The target is hydroxymyristoyl-ACP dehydratase from Aquimarina, an enzyme of fatty acid synthesis.

Target sequence, possibly a single domain: MTTLSILKELPYQKPFLFVDRIIHVNEQQITGTYTFLEDEYFYKGHQKKEPVTPGFILIECMSQIGLVSLGIYLFRNELRDEPLGVAITDTNIHFYTSVLPGEKVTVISDKEYFKFNILKCKMVMYDSKQNLIAKGTITAKLTP

Starting design, a 66-residue minibinder: MSFFSAYKEYSPAIRKLVKELQKQGVLIDEGAENDEEVLEVLNSLLKINSPEIQKLAKEAIKEVKK

Predicted structure:
């Protein structure tokens, strides 16, 4: 398994794919990046006067990089006929700075626990200047 | 040939780092296309909880920045 194969196994596609690269991954941690496009579909409707990346889109980006991609790695030795199933059950995310169109984000995610196909990750998101954008936890039930 | 593969061939620091990454079961993005992407990988490794990987990553960063 390679970091590229993790990207190929993601159950997402544009315009709802928010992962460019998986930088590193092991049993405990994953780091990945995404650059929000100037013309992302949600900028037209969120916030009419000034486009800013919606908080729920940031949560989705954090989930795709920090939880789902790590989940694909954690299940690397299990055969499956379908893409990895993901049902987010809990989020607790605090936001500190906004993300504008064109900005790159980095997500660092640490596995807090993984039992009974429930994965909980503690995550942080940084901008390209290393300012804290968001942090907290996301939990999902995974179906291999 | 990827840019990272060239570094593995010609950089002792990168080769040592790759051996330690394999020993500890760490996957990295080996498809980096330029020095900036290689440095992004190496800098991310400074945040892994392993003194051995952190030390080797620092050495590799110095070699890439030459």
């Amino acid at each position: 398994m390679t970091t590229l194969s993790i990207l190929k196994e993601l159950p997402y596609q544009k315009p709802f794919l928010f992962v460019d690269r998986i930088i590193h991954v092991n049993e405990q941690q994953i780091t990945g990046t995404y650059t929000f496009l100037e013309d992302e579909y949600f900028y037209k409707g969120h916030q009419k006067k000034e486009p800013v990346t919606p908080g729920f889109i940031l949560i989705e980006c954090m989930s795709q990089i920090g939880l789902v991609s790590l989940g694909i790695y954690l299940f690397r030795n299990e055969l499956r006929d379908e893409p990895l199933g993901v049902a987010i059950t809990d989020t607790n995310i605090h936001f500190y700075t906004s993300v504008l169109p064109g900005e790159k984000v980095t997500v660092i995610s640490d596995k807090e626990y993984f039992k009974f196909n429930i994965l909980k990750c503690k995550m942080v998101m940084y901008d390209s200047k290393q300012n804290l954008i968001a942090k907290g936890t996301i939990t999902a039930k995974l179906t291999p | 040939m990827s840019f990272f593969s060239a570094y593995k061939e010609y950089s002792p620091a990168i080769r040592k780092l790759v051996k330690e990454l394999q020993k500890q079961g760490v996957l990295i993005d080996e498809g980096a296309e330029n020095d900036e992407e290689v440095l992004e990988v190496l800098n991310s490794l400074l945040k892994i909880n392993s003194p051995e990987i952190q030390k080797l990553a620092k050495e590799a960063i110095k070699e890439v920045k030459k």

The site centres on the target strand running from Arg21 to Asn26, together with neighbouring strands, the N-terminus and Tyr73 in a helix. The binder meets it with a loop, residues 25 to 29, and with its third helix.

All structures and outcomes here come from computation, not from measured binding. Each mutant changes the baseline, the best binder so far, and is compared with it.

## Mutant 1: V26H and L27D

In the binder's loop, Val26 rests against target Asn26. Leu27 contacts target Met1, Thr2, Val25 and Tyr73, and shares a backbone hydrogen bond with Val25. What do V26H and L27D do?

Result: Predicted affinity is lower. His26 hydrogen-bonds to target His24 and Asn26. Asp27 keeps the backbone bond and adds a hydrogen bond to Tyr73, but loses leucine's packing. Binder Gly25 and Ser44 also lose hydrogen bonds. The new polar contacts apparently cannot cover these losses.

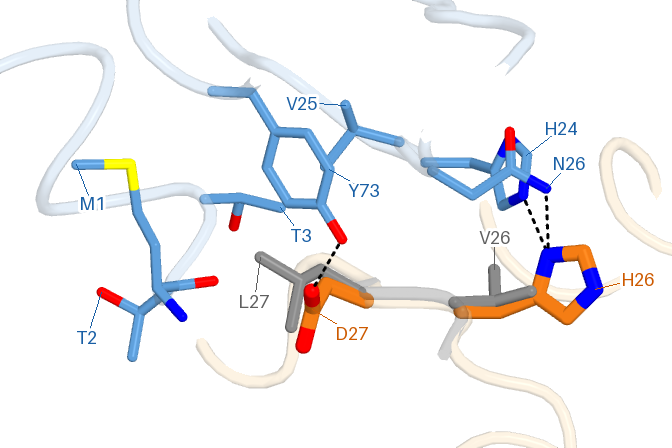
V26H and L27D near target His24, Val25, Asn26 and Tyr73, with old side chains gray, new ones orange and target residues blue. In every panel, a dashed line is a polar contact in that particular model; the discussion ignores those that don't recur across predictions.

## Mutant 2: L27F and I28S

Beside the binder's well-packed Leu27, Ile28 only grazes target Thr3, Ile23 and His24. How does the loop take L27F with I28S?

Result: The predicted loss is large, and the binder cannot be placed reliably. The ring may be too bulky, or serine may leave the loop unsupported.

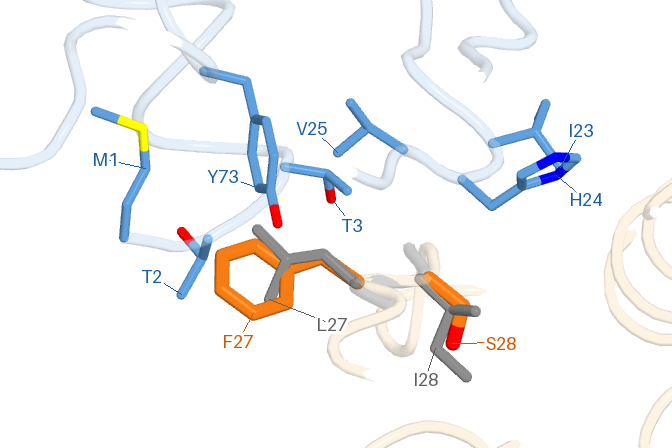
L27F and I28S with target Thr2, Ile23, His24, Val25 and Tyr73.

## Mutant 3: A6E and E37Q

Binder Ala6, in the first helix, has no lasting contact with the target. Glu37, in the third, lies against target Arg21. What follows from A6E and E37Q?

Result: Computed binding goes up, and this becomes the baseline. Gln37 still lies against Arg21, while Glu6 makes no steady contact. Glu37 had no salt bridge to lose, but the contacts do not explain the gain or show which change supplies it.

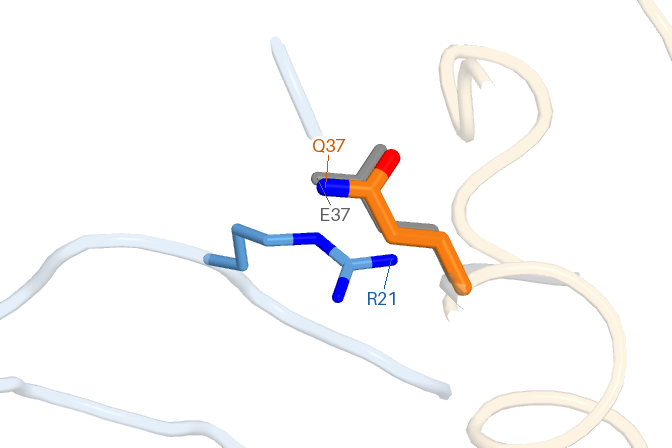
E37Q beside target Arg21.

## Mutant 4: I28L

Binder Ile28 brushes target Thr3, Ile23 and His24. Does I28L, a swap between isomers, matter?

Result: The mutant is expected to be a weaker binder. Leu28 makes the same faint contacts, but binder Gln37, Glu40 and Ser44 each lose an interaction. Isoleucine's shape may help position the loop and helix together.

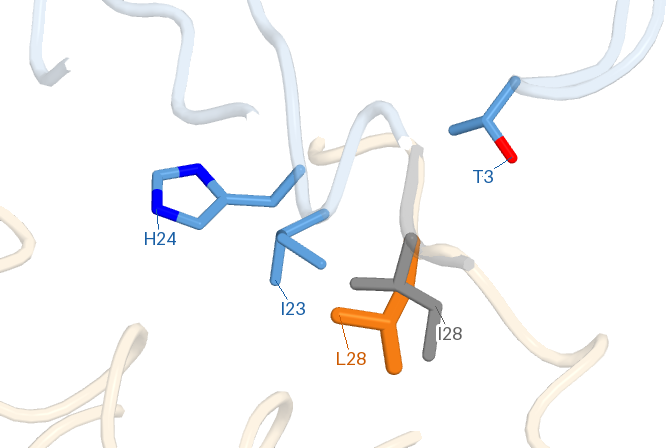
I28L near target Thr3, Ile23 and His24.

## Mutant 5: D29Y and E40R

Binder Asp29 and Glu40 both form salt bridges with target Arg21 and lean on Ile23. Asp29 also bonds to the Ile23 backbone, and Glu40 pairs with target Lys104. What happens with D29Y and E40R?

Result: Predicted affinity falls sharply, with no dependable bound arrangement. Removing two acids and bringing a positive charge toward Arg21 and Lys104 probably turns attraction into repulsion.

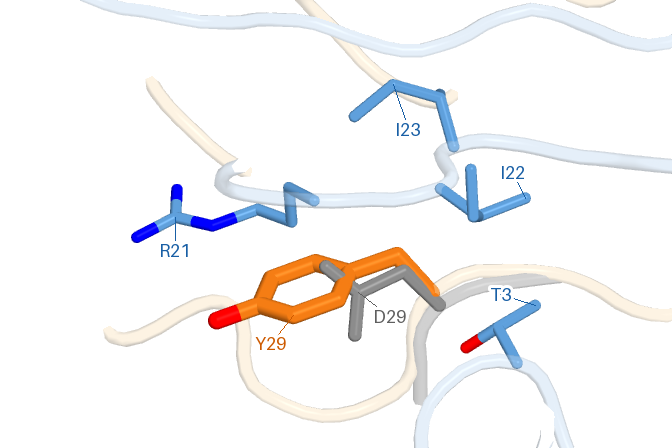
D29Y with target Thr3, Arg21, Ile22 and Ile23.

## Mutant 6: L27I and E40R

Binder Leu27 sits against the target's N-terminus, Val25 and Tyr73, while Glu40 bridges target Arg21 and Lys104. With Asp29 in place, how do L27I and E40R fare?

Result: This is a large predicted loss, and the binder's position is uncertain. The charge reversal is the likelier cause, though it is never tested alone.

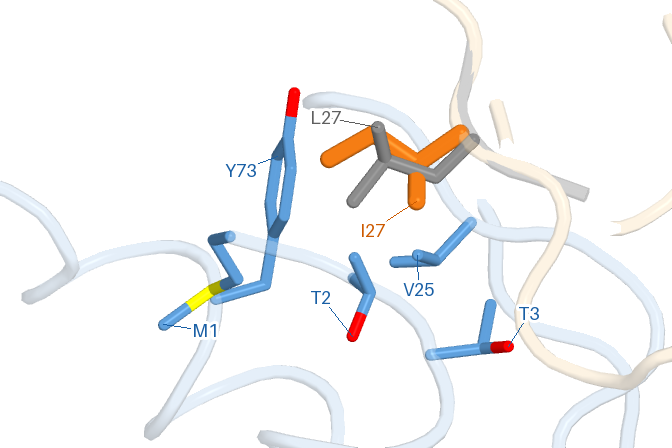
L27I, overlaid on the baseline's pose, near target Met1, Thr2, Val25 and Tyr73.

## Mutant 7: Q37M and L45R

On the binder's third helix, Gln37 touches target Arg21 and Leu45 touches target His24. What is the effect of Q37M and L45R?

Result: Computed binding drops steeply, and no trustworthy complex emerges. Arginine may fit poorly where leucine covered the histidine ring, but methionine could share the blame.

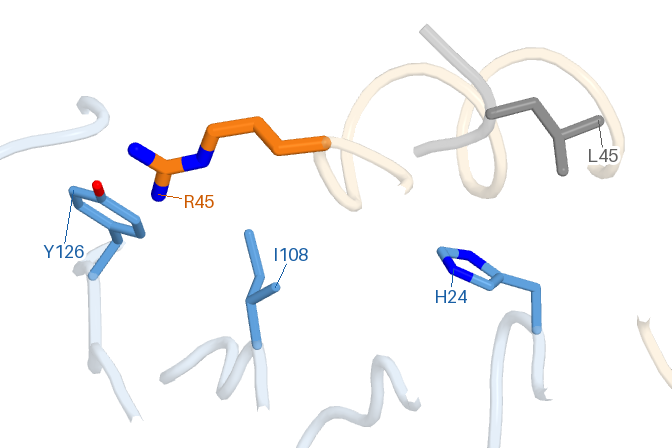
L45R, superimposed on the baseline's pose, with target His24, Ile108 and Tyr126.

## Mutant 8: K47R

Binder Lys47, at the end of the third helix, rests on target Ile108. What comes of K47R, which keeps the charge?

Result: A predicted gain makes this the new baseline. Arg47 also rests on Ile108. Its broad, flat guanidinium group may cover this surface better, although no new partner appears to confirm that.

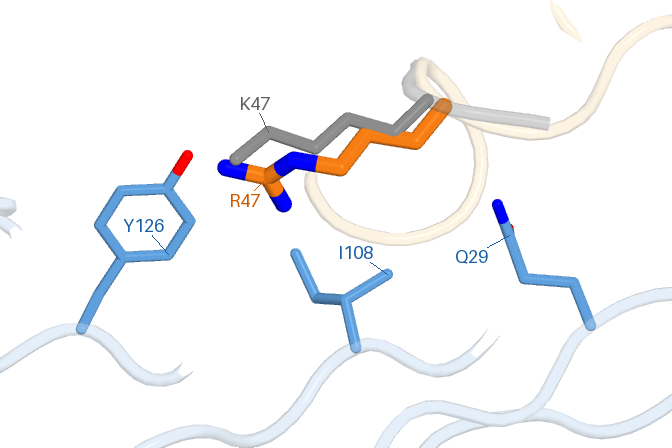
K47R with target Gln29, Ile108 and Tyr126.

## Mutant 9: G25E and I48L

The backbone of binder Gly25 hydrogen-bonds to target Tyr73, and binder Ile48 contacts target His24. Do G25E and I48L shift the balance?

Result: Predicted affinity is about the same, so the baseline stays. Glu25 keeps the backbone bond, Leu48 touches both His24 and target Gln29, and binder Val26 picks up contact with target Asn26. These edge positions seem to allow some variation.

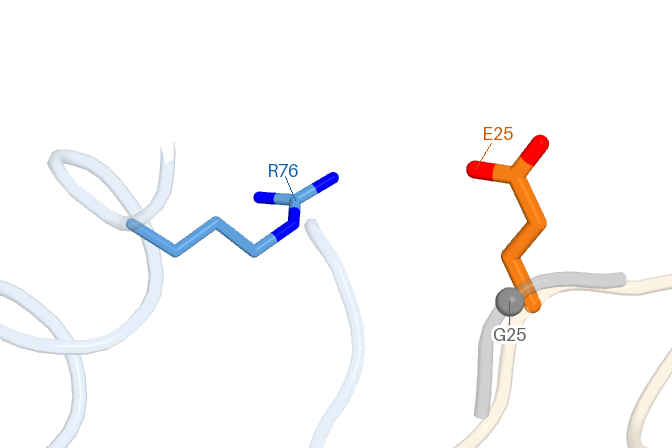
G25E with target Arg76.

## Mutant 10: D29L

Binder Asp29 pairs with target Arg21 and holds Ile23 through packing and a backbone bond. What does the similarly sized but uncharged D29L do?

Result: A much weaker binder is expected. Leu29 keeps both Ile23 interactions but has no salt bridge, and binder Gln37 loses contact with Arg21. Extra packing from binder Val26 and Arg47 does not compensate. This single change suggests that the negative charge is central here.

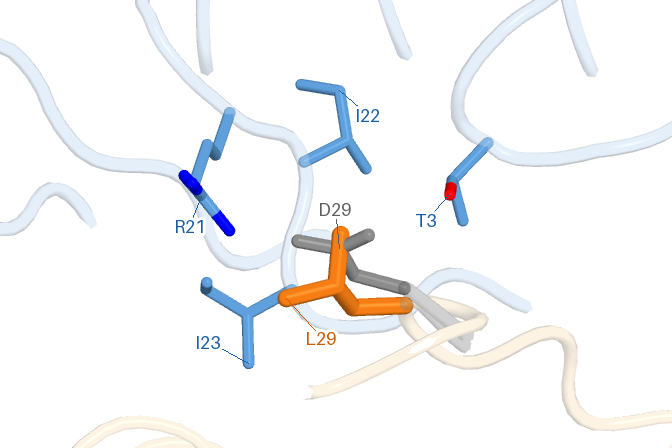
D29L beside target Arg21, Ile22 and Ile23.

## Mutant 11: Q37H

Binder Gln37 lies along target Arg21. How does a ring, introduced by Q37H, perform there?

Result: Computed binding goes down a long way. His37 still touches Arg21, but binder Asp29 loses its backbone bond and packing with target Ile23, and Ser44 loses its bond to target His24. The loop gains contacts with target Thr2, Thr3 and His24, suggesting that it shifts out of its favoured position.

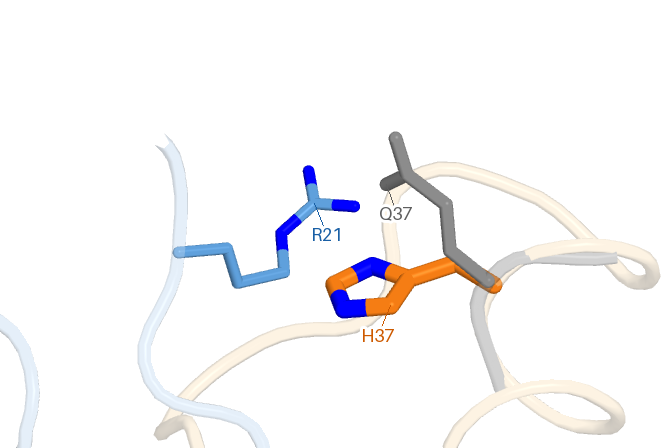
Q37H next to target Arg21.

## Mutant 12: S44H and L45I

Binder Ser44 hydrogen-bonds to target His24 and touches Thr31, while Leu45 also meets His24. What do S44H and L45I bring?

Result: The pair gives a predicted loss. His44 contacts target Ile23 and Thr31 without the hydrogen bond, and Ile45 stays against His24. Serine's small hydroxyl probably suits this spot better than added bulk, though isoleucine may contribute.

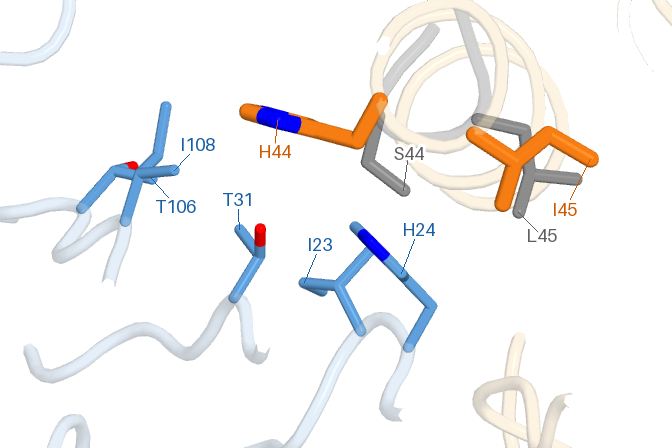
S44H and L45I with target Ile23, His24 and Thr31.

## Mutant 13: D29G and E40D

Binder Asp29 and Glu40 both engage target Arg21 and Ile23, with Glu40 also reaching Lys104. What happens when D29G removes one side chain and E40D shortens the other?

Result: Predicted affinity is far lower. Gly29 keeps only its backbone bond, and Asp40 only the Lys104 bridge. Binder Gln37 also leaves Arg21. Despite new hydrogen bonds from binder Glu30 and Arg47, losing both Arg21 salt bridges likely dominates.

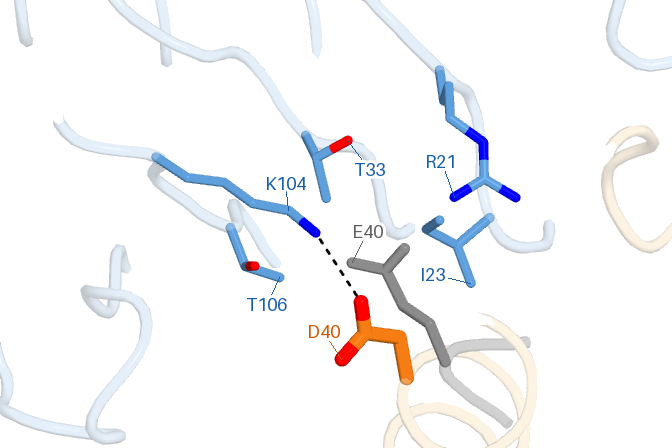
E40D with target Arg21, Ile23 and Lys104.

## Mutant 14: Q37W

Binder Gln37 has target Arg21 as its only partner. How does the large aromatic side chain of Q37W compare?

Result: Computed binding goes down. Trp37 lies against Arg21 and the other contacts persist, so they leave the loss unexplained. Tryptophan costs less than the smaller histidine, which argues against size alone as the cause.

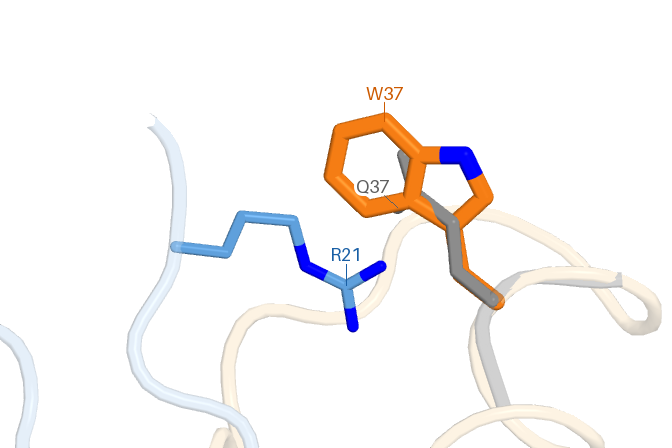
Q37W alongside target Arg21.

## Mutant 15: R47A and I48T

Binder Arg47 covers target Ile108, and Ile48 sits against target His24. What is the outcome of R47A with I48T?

Result: The mutant is expected to bind more weakly. Ala47 makes a backbone hydrogen bond to target Gln29 but no longer touches Ile108, while Thr48 stays on His24. The smaller side chains probably bury less of the target's surface.

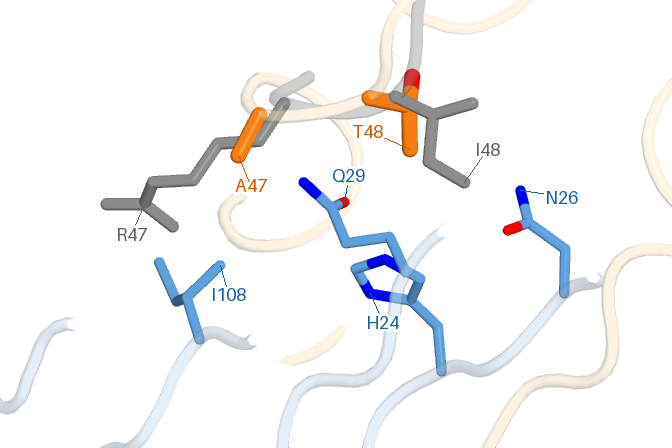
R47A and I48T with target His24, Gln29 and Ile108.

## Mutant 16: F3K and L27V

Binder Phe3, in the first helix, makes no consistent target contact. Leu27 touches target Met1, Thr2, Val25 and Tyr73. What do F3K and L27V do?

Result: Predicted affinity is higher, and both changes enter the baseline. Val27 keeps Thr2, Val25 and the backbone bond but gives up Met1 and Tyr73. Lys3 has no steady partner. Valine's preference for extended backbones may favour pairing with the target strand, but the effect of F3K cannot be separated.

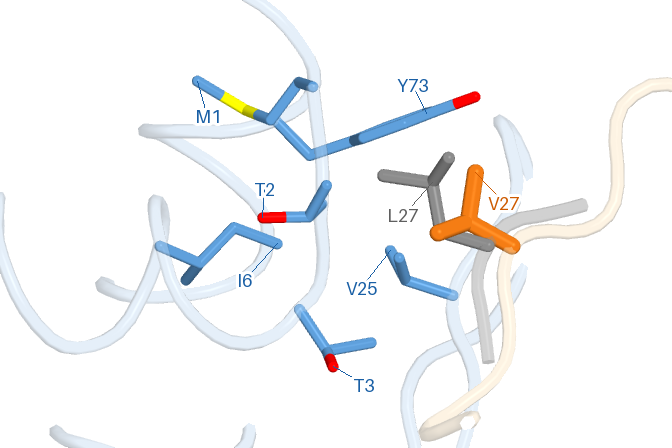
L27V near target Met1, Thr2, Val25 and Tyr73.

## Mutant 17: Q37M and E40S

Binder Gln37 contacts target Arg21, while Glu40 bridges Arg21 and Lys104 and leans on Ile23. How do Q37M and E40S fare?

Result: The predicted loss is large. Met37 touches Arg21 and forms a backbone hydrogen bond with it, and Ser40 also hydrogen-bonds to it. These neutral bonds seem a poor replacement for two salt bridges and the Ile23 packing.

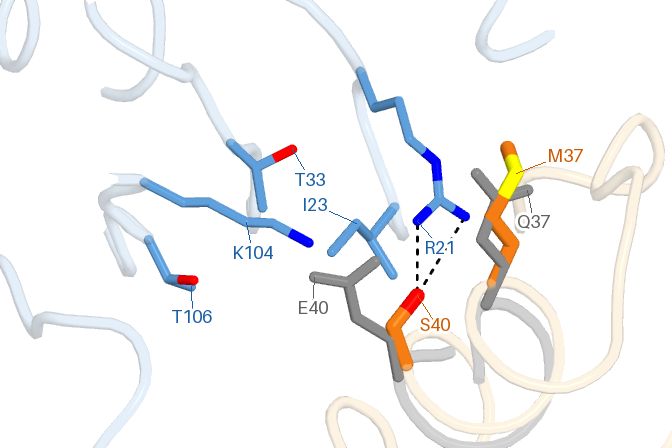
E40S and Q37M with target Arg21, Ile23 and Lys104.

## What this target wants

The best design is mutant 16, carrying F3K, A6E, L27V, E37Q and K47R. It has a confidently modelled interface and is expected to be a much stronger binder than the starting design.

Final sequence: MSKFSEYKEYSPAIRKLVKELQKQGVVIDEGAENDEQVLEVLNSLLRINSPEIQKLAKEAIKEVKK

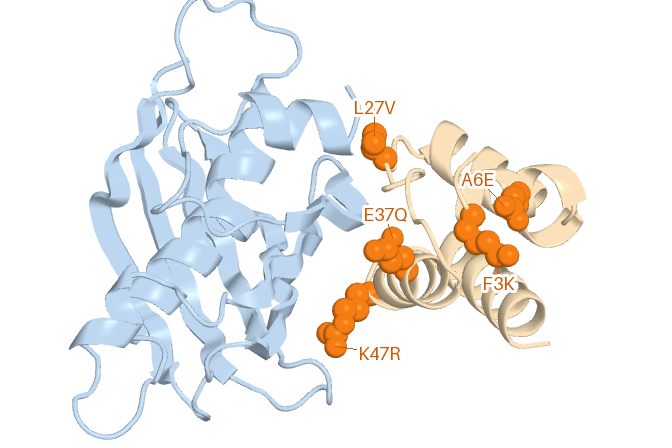
The final complex, with the target pale blue, the binder pale orange and side chains that differ from the start as orange spheres.

The predictions favour two acids facing the target's basic patch: binder Asp29 for Arg21, and Glu40, long enough to reach both Arg21 and Lys104. The evidence is cleanest for Asp29, since Glu40 is only changed in pairs. Nearby, binder position 37 does better with glutamine than with histidine or tryptophan.

They also favour a loop that pairs with the target strand, through backbone bonds from binder residues 27 and 29 to target Val25 and Ile23. A compact hydrophobic residue suits position 27, and isoleucine is preferred over leucine at 28.

Along the third helix, the favoured binder keeps Val41 on target Ile23, with a small hydrogen-bonding Ser44 and nonpolar residues at 45 and 48 around target His24. Arginine is preferred over lysine at 47, where in the final model it covers target Ile108 and Tyr126 and makes a backbone bond to Gln29.

The predictions argue against removing or reversing either acid's charge, placing histidine or tryptophan at binder position 37, and trading hydrophobic packing for polar side chains. Extra contacts at the edges do not make up for lost central ones.